Side-chain replacements in a nanobody designed against a GCN5 family N-acetyltransferase

The surface that the nanobody covers combines helices, strands and loops of its target, a GCN5 family N-acetyltransferase from Actinomycetota. Nothing here is measured in a laboratory: every structure and every effect is a computed prediction.

Target sequence: MFDSAVAWLTAQGRTGQWGSEPFSTDPARVARVEEWAAAGGMRIAEVDGEPAGCLVVGPAMPYVTPAPEPEVYVRVLVVDRRFPGRGIGAALLERARAEAAEQGISLVRVDCYAGDDGRLVKYYESQGFTRTEPFTVGEWPGQLLEMRL

Starting nanobody: QVQLVESGGGSVQAGGSLRLSCAASGSISSLFLVGWFRQAPGKEREGVAALVTSTRKTYYANSVKGRFTVSLDNAKNTVYLQMNSLKPEDTALYYCAALLWPGTYLDSASEMDYWGQGTQVTVSA

Computed backbone of the complex, before any changes:
Amino acid sequence: MFDSAVAWLTAQGRTGQWGSEPFSTDPARVARVEEWAAAGGMRIAEVDGEPAGCLVVGPAMPYVTPAPEPEVYVRVLVVDRRFPGRGIGAALLERARAEAAEQGISLVRVDCYAGDDGRLVKYYESQGFTRTEPFTVGEWPGQLLEMRL
Amino acid sequence: QVQLVESGGGSVQAGGSLRLSCAASGSISSLFLVGWFRQAPGKEREGVAALVTSTRKTYYANSVKGRFTVSLDNAKNTVYLQMNSLKPEDTALYYCAALLWPGTYLDSASEMDYWGQGTQVTVSA
């Protein structure tokens, strides 16, 4: 059975390239989204009862420098392109900050793709994150960022 | 950097079987997921099967369920695609691909981090 949030996430990515099918049957995409859901850190933002964004928090990715203290790590942040200008990403990141505060944790970290002239890096900086170190995974250029509470 | 090398493609009559192999240059258990994709002439590339390396959980496209099986042999550092009851519609160039971490998909135009060169499977009527 397809969870509606899982189905929505499976369809995200190439908005202008969606096929005629409302749900993706791509095994790798389904596997990825199910792993996010199973990890227990998934948060869904809704607009009028429809999924509009997803935050996944959990343990830091193994490819980044381990934190020297307890942290909340943002593993996934996805916002549906149908809802521009609604502040959905900011609301989800505020959820991550609030969860850290509730746990007495003063460190929130995220990593992102560093290409495209640093577009995502600049986005996270606009949300209060400070870049810490660049890294690579294969050919994928990444940037680690942090926010102190 | 992970390199992926496919093998085992070839020609077979409908109803036959083939087993594809995907050998990785690094430890396959270090990857989150290994997937199989295929592209027939004039068609878009489509996902066929996937395996999460840590849990061994498998996923299949509806068109191949019950006929194809993906598996992992850690000792040989290889993922296999066993293709049974092959149909002419399965004719395609088959690619192995890997995803290092589940979180790396956020902004990519590509779903997978590493791709092999592909191996041809041809199924005659």
């Amino acid at each position: 059975m397809f969870d509606s949030a899982v189905a929505w996430l499976t369809a995200q990515g190439r908005t202008g390239q969606w096929g005629s099918e409302p749900f993706s049957t791509d095994p790798a995409r389904v596997a990825r989204v199910e792993e996010w859901a199973a990890a227990g850190g998934m948060r869904i933002a809704e607009v009028d009862g429809e999924p509009a964004g997803c935050l996944v928090v959990g343990p830091a990715m193994p490819y980044v420098t381990p934190a020297p203290e307890p942290e909340v790590y943002v593993r996934v942040l996805v916002v549906d392109r149908r809802f521009p200008g609604r502040g959905i990403g900011a609301a989800l990141l505020e959820r991550a900050r609030a969860e850290a505060a509730e746990q007495g944790i003063s460190l929130v970290r995220v990593d992102c793709y560093a290409g495209d002239d640093g577009r995502l890096v600049k986005y996270y900086e606009s949300q209060g994150f400070t870049r810490t170190e660049p890294f690579t995974v294969g050919e994928w250029p990444g940037q680690l960022l942090e926010m102190r509470l | 950097q992970v390199q992926l090398v496919e093998s085992g493609g070839g020609s077979v009559q409908a109803g036959g079987s083939l087993r594809l192999s995907c050998a990785a240059s690094g430890s396959i258990s270090s990857l989150f997921l290994v997937g199989w994709f295929r592209q027939a002439p004039g068609k878009e590339r489509e996902g066929v099967a996937a395996l999460v390396t840590s849990t061994r959980k498998t996923y299949y496209a509806n068109s191949v369920k019950g006929r194809f099986t993906v598996s992992l042999d850690n000792a040989k550092n290889t993922v296999y695609l066993q293709m049974n009851s092959l149909k002419p519609e399965d004719t395609a160039l088959y690619y192995c691909a890997a995803l290092l971490w589940p979180g790396t998909y956020l902004d990519s135009a590509s779903e997978m981090d590493y791709w092999g060169q592909g191996t041809q499977v041809t199924v005659s009527a």

Numbering is sequential along each chain and follows no antibody scheme. Residues belong to the binder unless marked as the target's. Each mutant is compared with the baseline, the best design so far, and its replacements are kept only if it becomes the new baseline.

Introducing L33Y/W101I is predicted to lower binding to the target. CDR1 gains an aromatic ring and CDR3 loses one. Neither the starting design nor the mutant can be placed reliably on the target, so contacts cannot explain the decline.

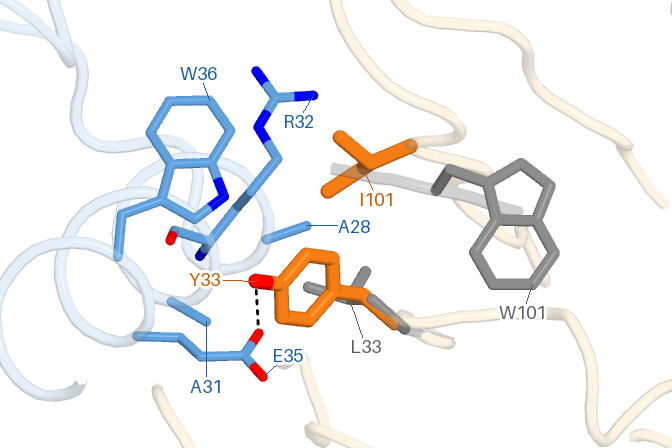
L33Y/W101I with target A28, R32, E35 and W36; in all close-ups, old side chains are gray, new ones orange and target residues blue. Only one of the repeated predictions is pictured each time, with dashes for its possible hydrogen bonds; the discussion ignores those that don't recur across predictions.

For this binder, W101H/E111Q greatly helps predicted binding, and the mutant becomes the baseline. A defined pose now emerges, in which H101 hydrogen-bonds to the backbone of target D111 and rests against target W140. Q111, also in CDR3, only grazes target R32. The compact, polar imidazole plausibly fits where an indole cannot, although the two replacements are not tested apart.

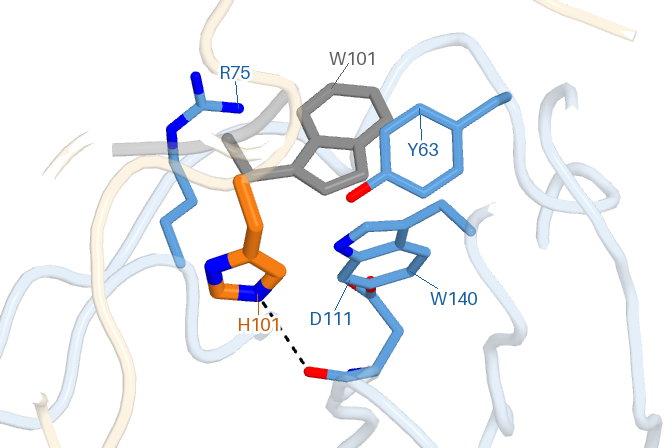
W101H with target Y63, R75, D111 and W140.

The expected affinity of F32H/L100I is essentially unaltered. In CDR1, F32 lies against target R32 and E35, whereas histidine finds no lasting partner. In CDR3, isoleucine keeps the leucine's contacts with target Y63, V137 and W140. Y59 loses its hydrogen bond to target E34, but new bonds from Y114 to the backbone of target E139 and W140 may offset the losses.

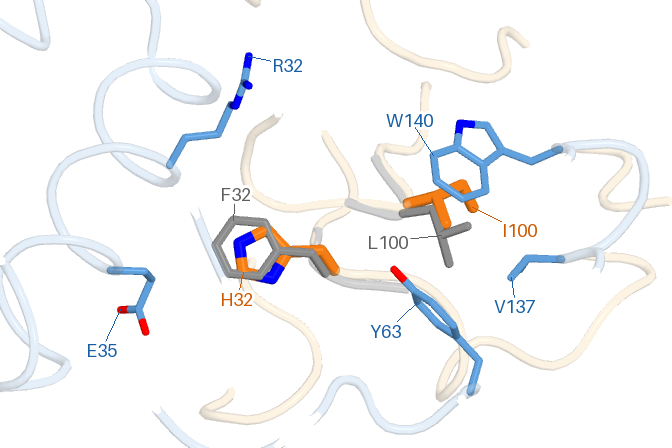
F32H/L100I with target R32, E35, Y63, V137 and W140.

Built from the baseline, L100Y/D107W is modelled as neither the stronger nor the weaker binder. Tyrosine retains packing with target V137 and W140 but not Y63. In CDR3, D107 skims target R81, and the tryptophan engages target V78 to D80 just as loosely. Polar bonds are gained and lost elsewhere, and the added bulk appears to buy nothing.

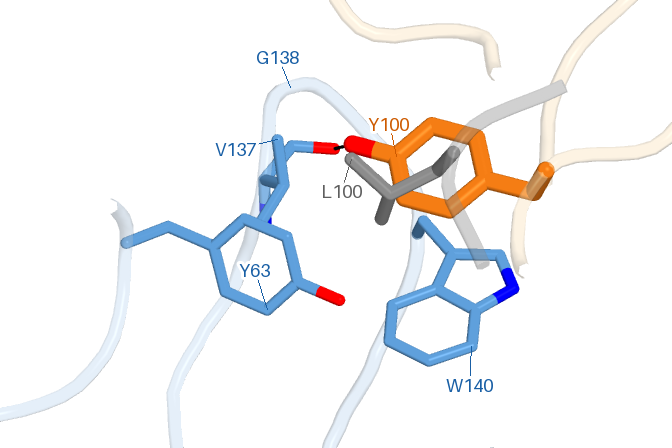
L100Y with target Y63, V137, G138 and W140.

Set against the baseline, L106W/D107N is judged far worse in predicted binding. L106 in CDR3 sits against target R119 and L120, and D107 lies near target R81, but the mutant has no dependable pose. The bulky indole, the lost charge or both could be responsible.

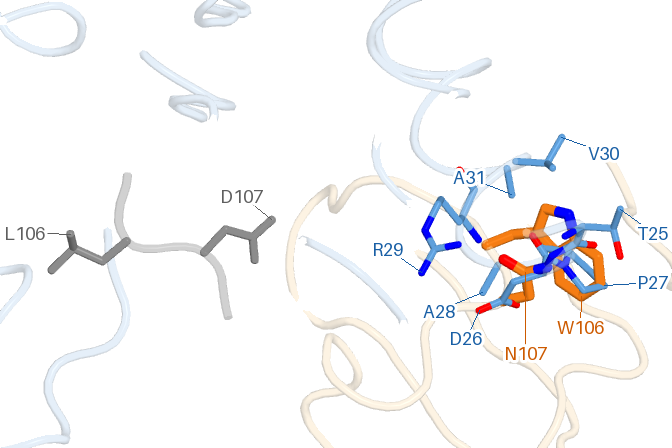
L106W/D107N with target residues T25 to A31.

Introducing Y105F/S108N is expected to leave binding intact. Either ring at CDR3 position 105 contacts target L77 and Y123, and the main-chain hydrogen bond to target L77 persists, suggesting that the hydroxyl is dispensable. Position 108 trades faint contacts with target Q17 and R81 for faint ones with target W18 and R32.

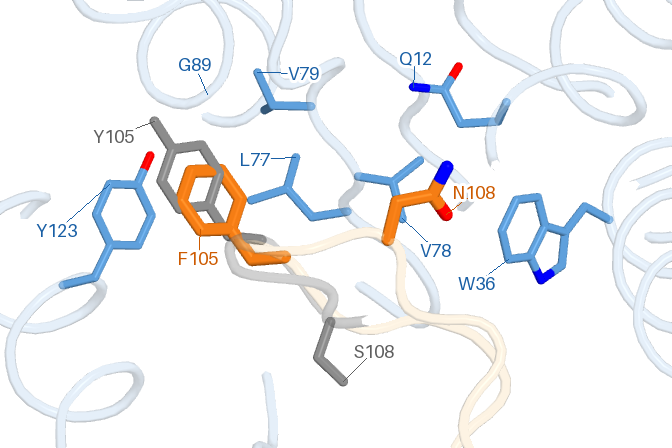
Y105F/S108N with target L77, V79, G89 and Y123.

In this binder, L100V/S108D helps computed binding and gives the new baseline. Valine, though shorter than leucine, still reaches target Y63, V137 and W140. Aspartate turns the serine's glancing contact with target R81 into a salt bridge. H101 also gains a bond to the side chain of target D111, and Y114 one to the backbone of target W140, so the benefit may be spread across CDR3.

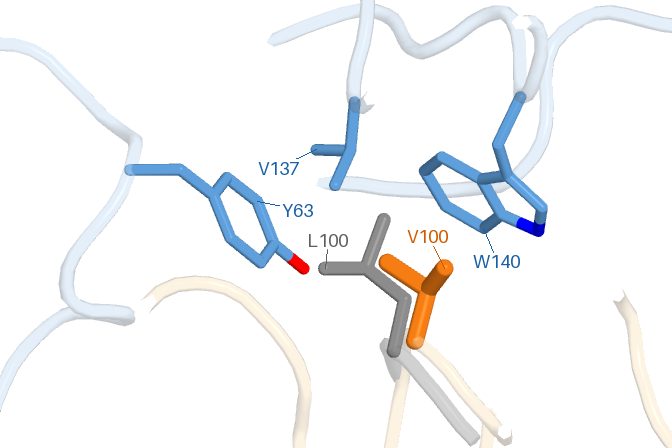
L100V with target Y63, V137 and W140.

The predicted affinity of H101F/D108S is severely compromised. Phenylalanine cannot make the histidine's hydrogen bonds to target D111, and in a shifted pose it lies against target M61, P62 and Y63. Serine gives up the salt bridge to target R81, while V100 leaves target W140 and P102 loses its bond to target W36. Removing two polar anchors at once probably lets the loop slip.

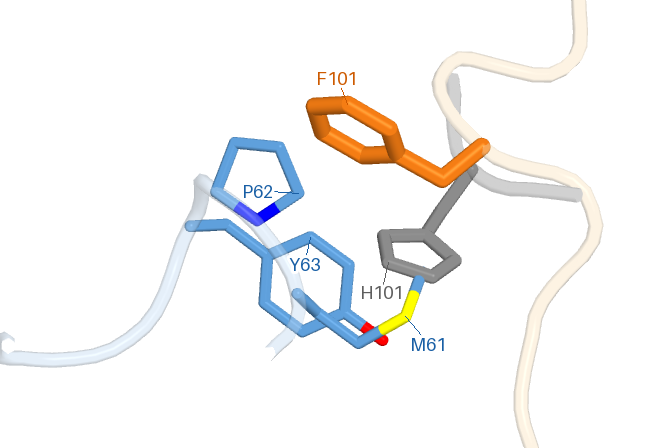
H101F with target M61, P62 and Y63.

Derived from the same baseline, F32N/H101Y is predicted to be much the weaker binder. Asparagine loses the packing of F32 on target R32 and E35. Tyrosine, like phenylalanine, abandons target D111 and W140 for target Y63, and the same V100 and P102 contacts lapse. This repetition suggests that position 101 needs histidine's size and bonding geometry, although each mutant carries a second change.

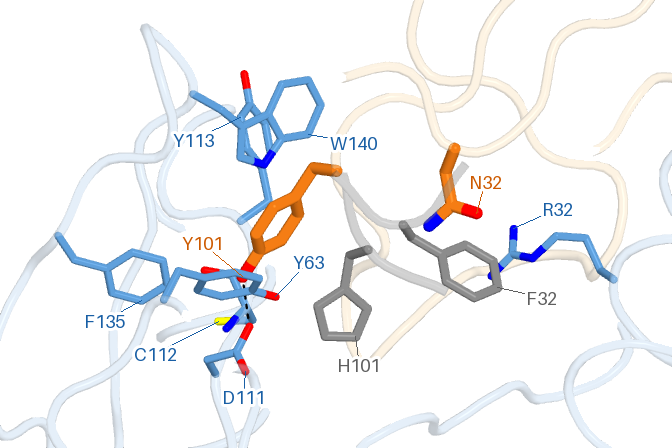
F32N/H101Y with target R32, Y63, D111 and W140.

Compared with the baseline, Y59W/D113G has far worse modelled binding. Y59 in CDR2 covers target P27, V30, A31 and E34 on a helix, while D113 in CDR3 touches and hydrogen-bonds to target W140. The mutant cannot be positioned with confidence. Tryptophan may crowd the helix, or glycine may loosen CDR3 while removing a bonding side chain.

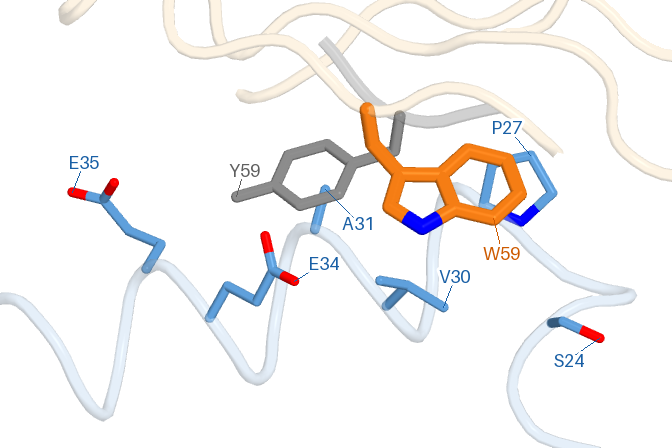
Y59W with target P27, V30, A31 and E34.

Introducing P102S/Y105E lowers predicted binding. Serine keeps the backbone bond to target W36 and adds one to target R32, but lacks the proline's packing against target M61 and V76. Glutamate loses the tyrosine's whole hold on target L77, V79, L120 and Y123, including the main-chain bond. These largely nonpolar patches seem ill suited to polar substitutes.

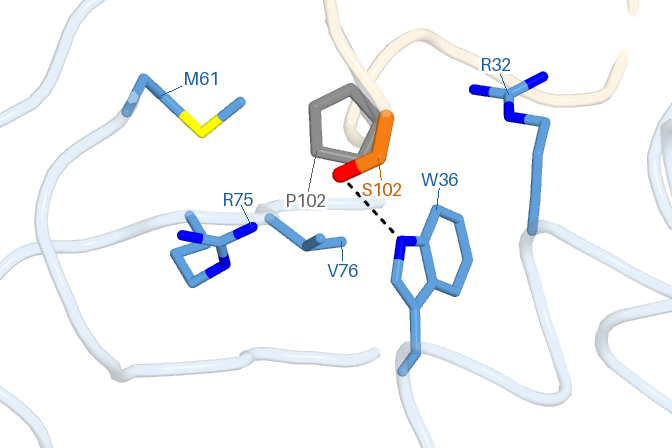
P102S with target R32, W36, M61 and V76.

For this binder, L106E/D108Q is computed to be binding-neutral. L106 makes only light contacts in this baseline, whereas glutamate forms a salt bridge with target R119 and leans on target L120. Glutamine forfeits the bridge from D108 to target R81, so one ion pair may simply stand in for another.

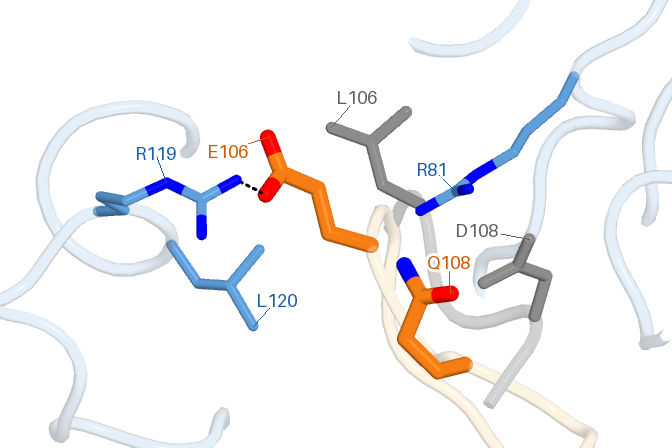
L106E/D108Q with target R81, R119 and L120.

The expected affinity of L99K/G103F is heavily compromised. L99 in CDR3 rests on target R32, and lysine puts a positive charge beside that arginine, which probably repels it. G103 lies lightly along target W36 and the strand from R75 to V78. Phenylalanine does pack against target V76 and L77, so its share of the loss is unclear.

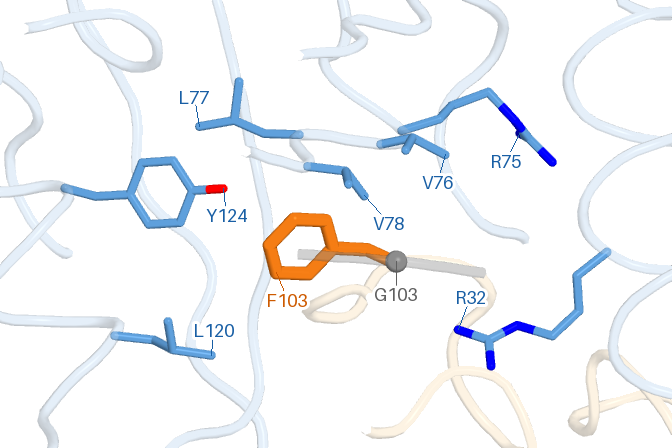
G103F with target R75, V76, L77 and V78.

Made from the baseline, S29M/Y59L is predicted to be the weaker binder. Position 29 in CDR1 only brushes target P62 with either side chain. Leucine at 59 keeps target V30 and A31 but loses target P27 and E34, making reduced coverage of the helix the likelier cause.

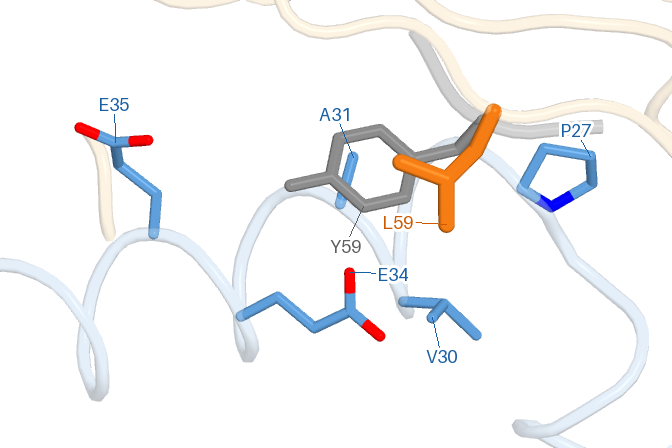
Y59L with target P27, V30, A31 and E34.

Weighed against the baseline, T104S/Y105F is judged about equivalent in predicted binding. T104 in CDR3 has only marginal contacts, of which serine keeps those with target L77 and V78. Phenylalanine preserves the tyrosine's packing and its main-chain bond to target L77, again suggesting that the ring matters more than the hydroxyl.

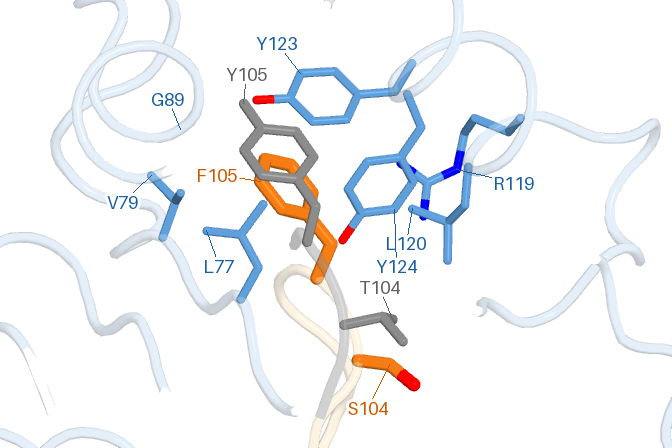
T104S/Y105F with target L77, V79, L120 and Y123.

Introducing L33N/G103K is expected to lower binding sharply. In the baseline L33 meets target A28 and G103 lies beside the target strand, but the mutant yields no trustworthy pose. Both mutants that enlarge G103 fare very poorly, hinting at limited room, although the loss of nonpolar L33 may also matter here.

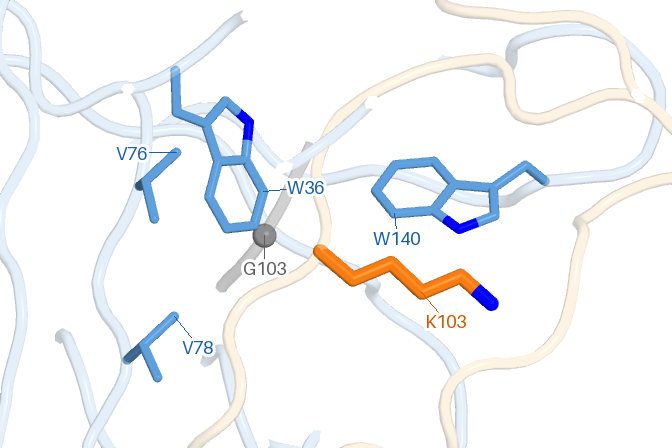
G103K with target W36, V76, V78 and W140.

For this binder, Y59R/L106Y helps predicted binding, and both replacements are kept. Arginine retains the tyrosine's packing on target P27, V30 and A31 and adds a salt bridge to target E34. Y106 settles against target V79 and R81, where leucine only skims target L77, V79 and R119. Either gain could contribute, and H101 loses its bond to the side chain of target D111 without cancelling the improvement.

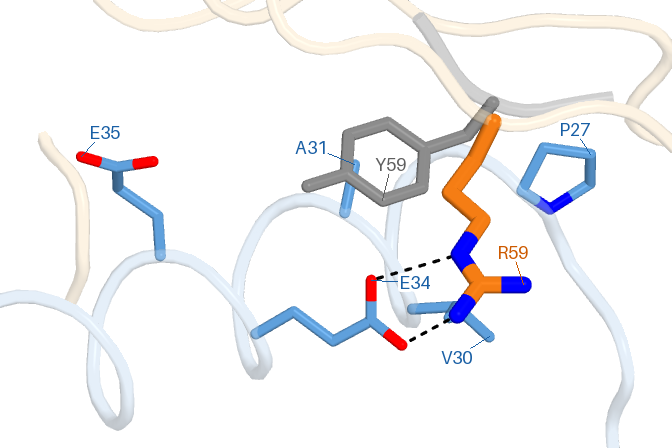
Y59R with target P27, V30, A31 and E34.

This mutant is the best design overall, carrying Y59R/L100V/W101H/L106Y/S108D/E111Q. It is predicted to bind far better than the start, with moderate confidence in the modelled interface.

Final nanobody: QVQLVESGGGSVQAGGSLRLSCAASGSISSLFLVGWFRQAPGKEREGVAALVTSTRKTRYANSVKGRFTVSLDNAKNTVYLQMNSLKPEDTALYYCAALVHPGTYYDDASQMDYWGQGTQVTVSA

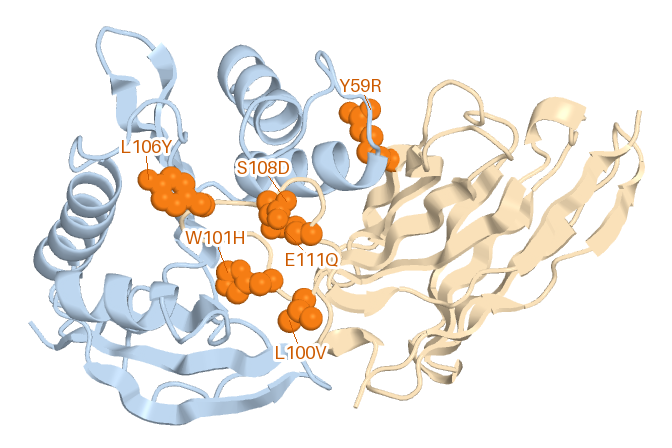
The final complex, with the target pale blue, the binder pale orange and side chains that differ from the start as orange spheres.

The predictions favor an interface carried mainly by CDR3, although paired replacements make each preference an inference. They favor histidine at 101, by target D111 and W140, flanked by a hydrophobic residue at 100, where valine suffices, and by proline and glycine at 102 and 103. Tyrosine or phenylalanine suits 105, whose backbone pairs with the target strand at L77. Tyrosine suits 106, and D113 and Y114 hold the target loop around W140. Aspartate at 108 may help, though its salt bridge is not constant. Outside CDR3, the target helix from P27 to E34 favors a long, positive side chain at 59.

The predictions disfavor mutants with larger rings at 101, bulk at 103, glutamate at 105, lysine at 99 beside target R32, glycine at 113, leucine at 59, or tryptophan at 59 or 106.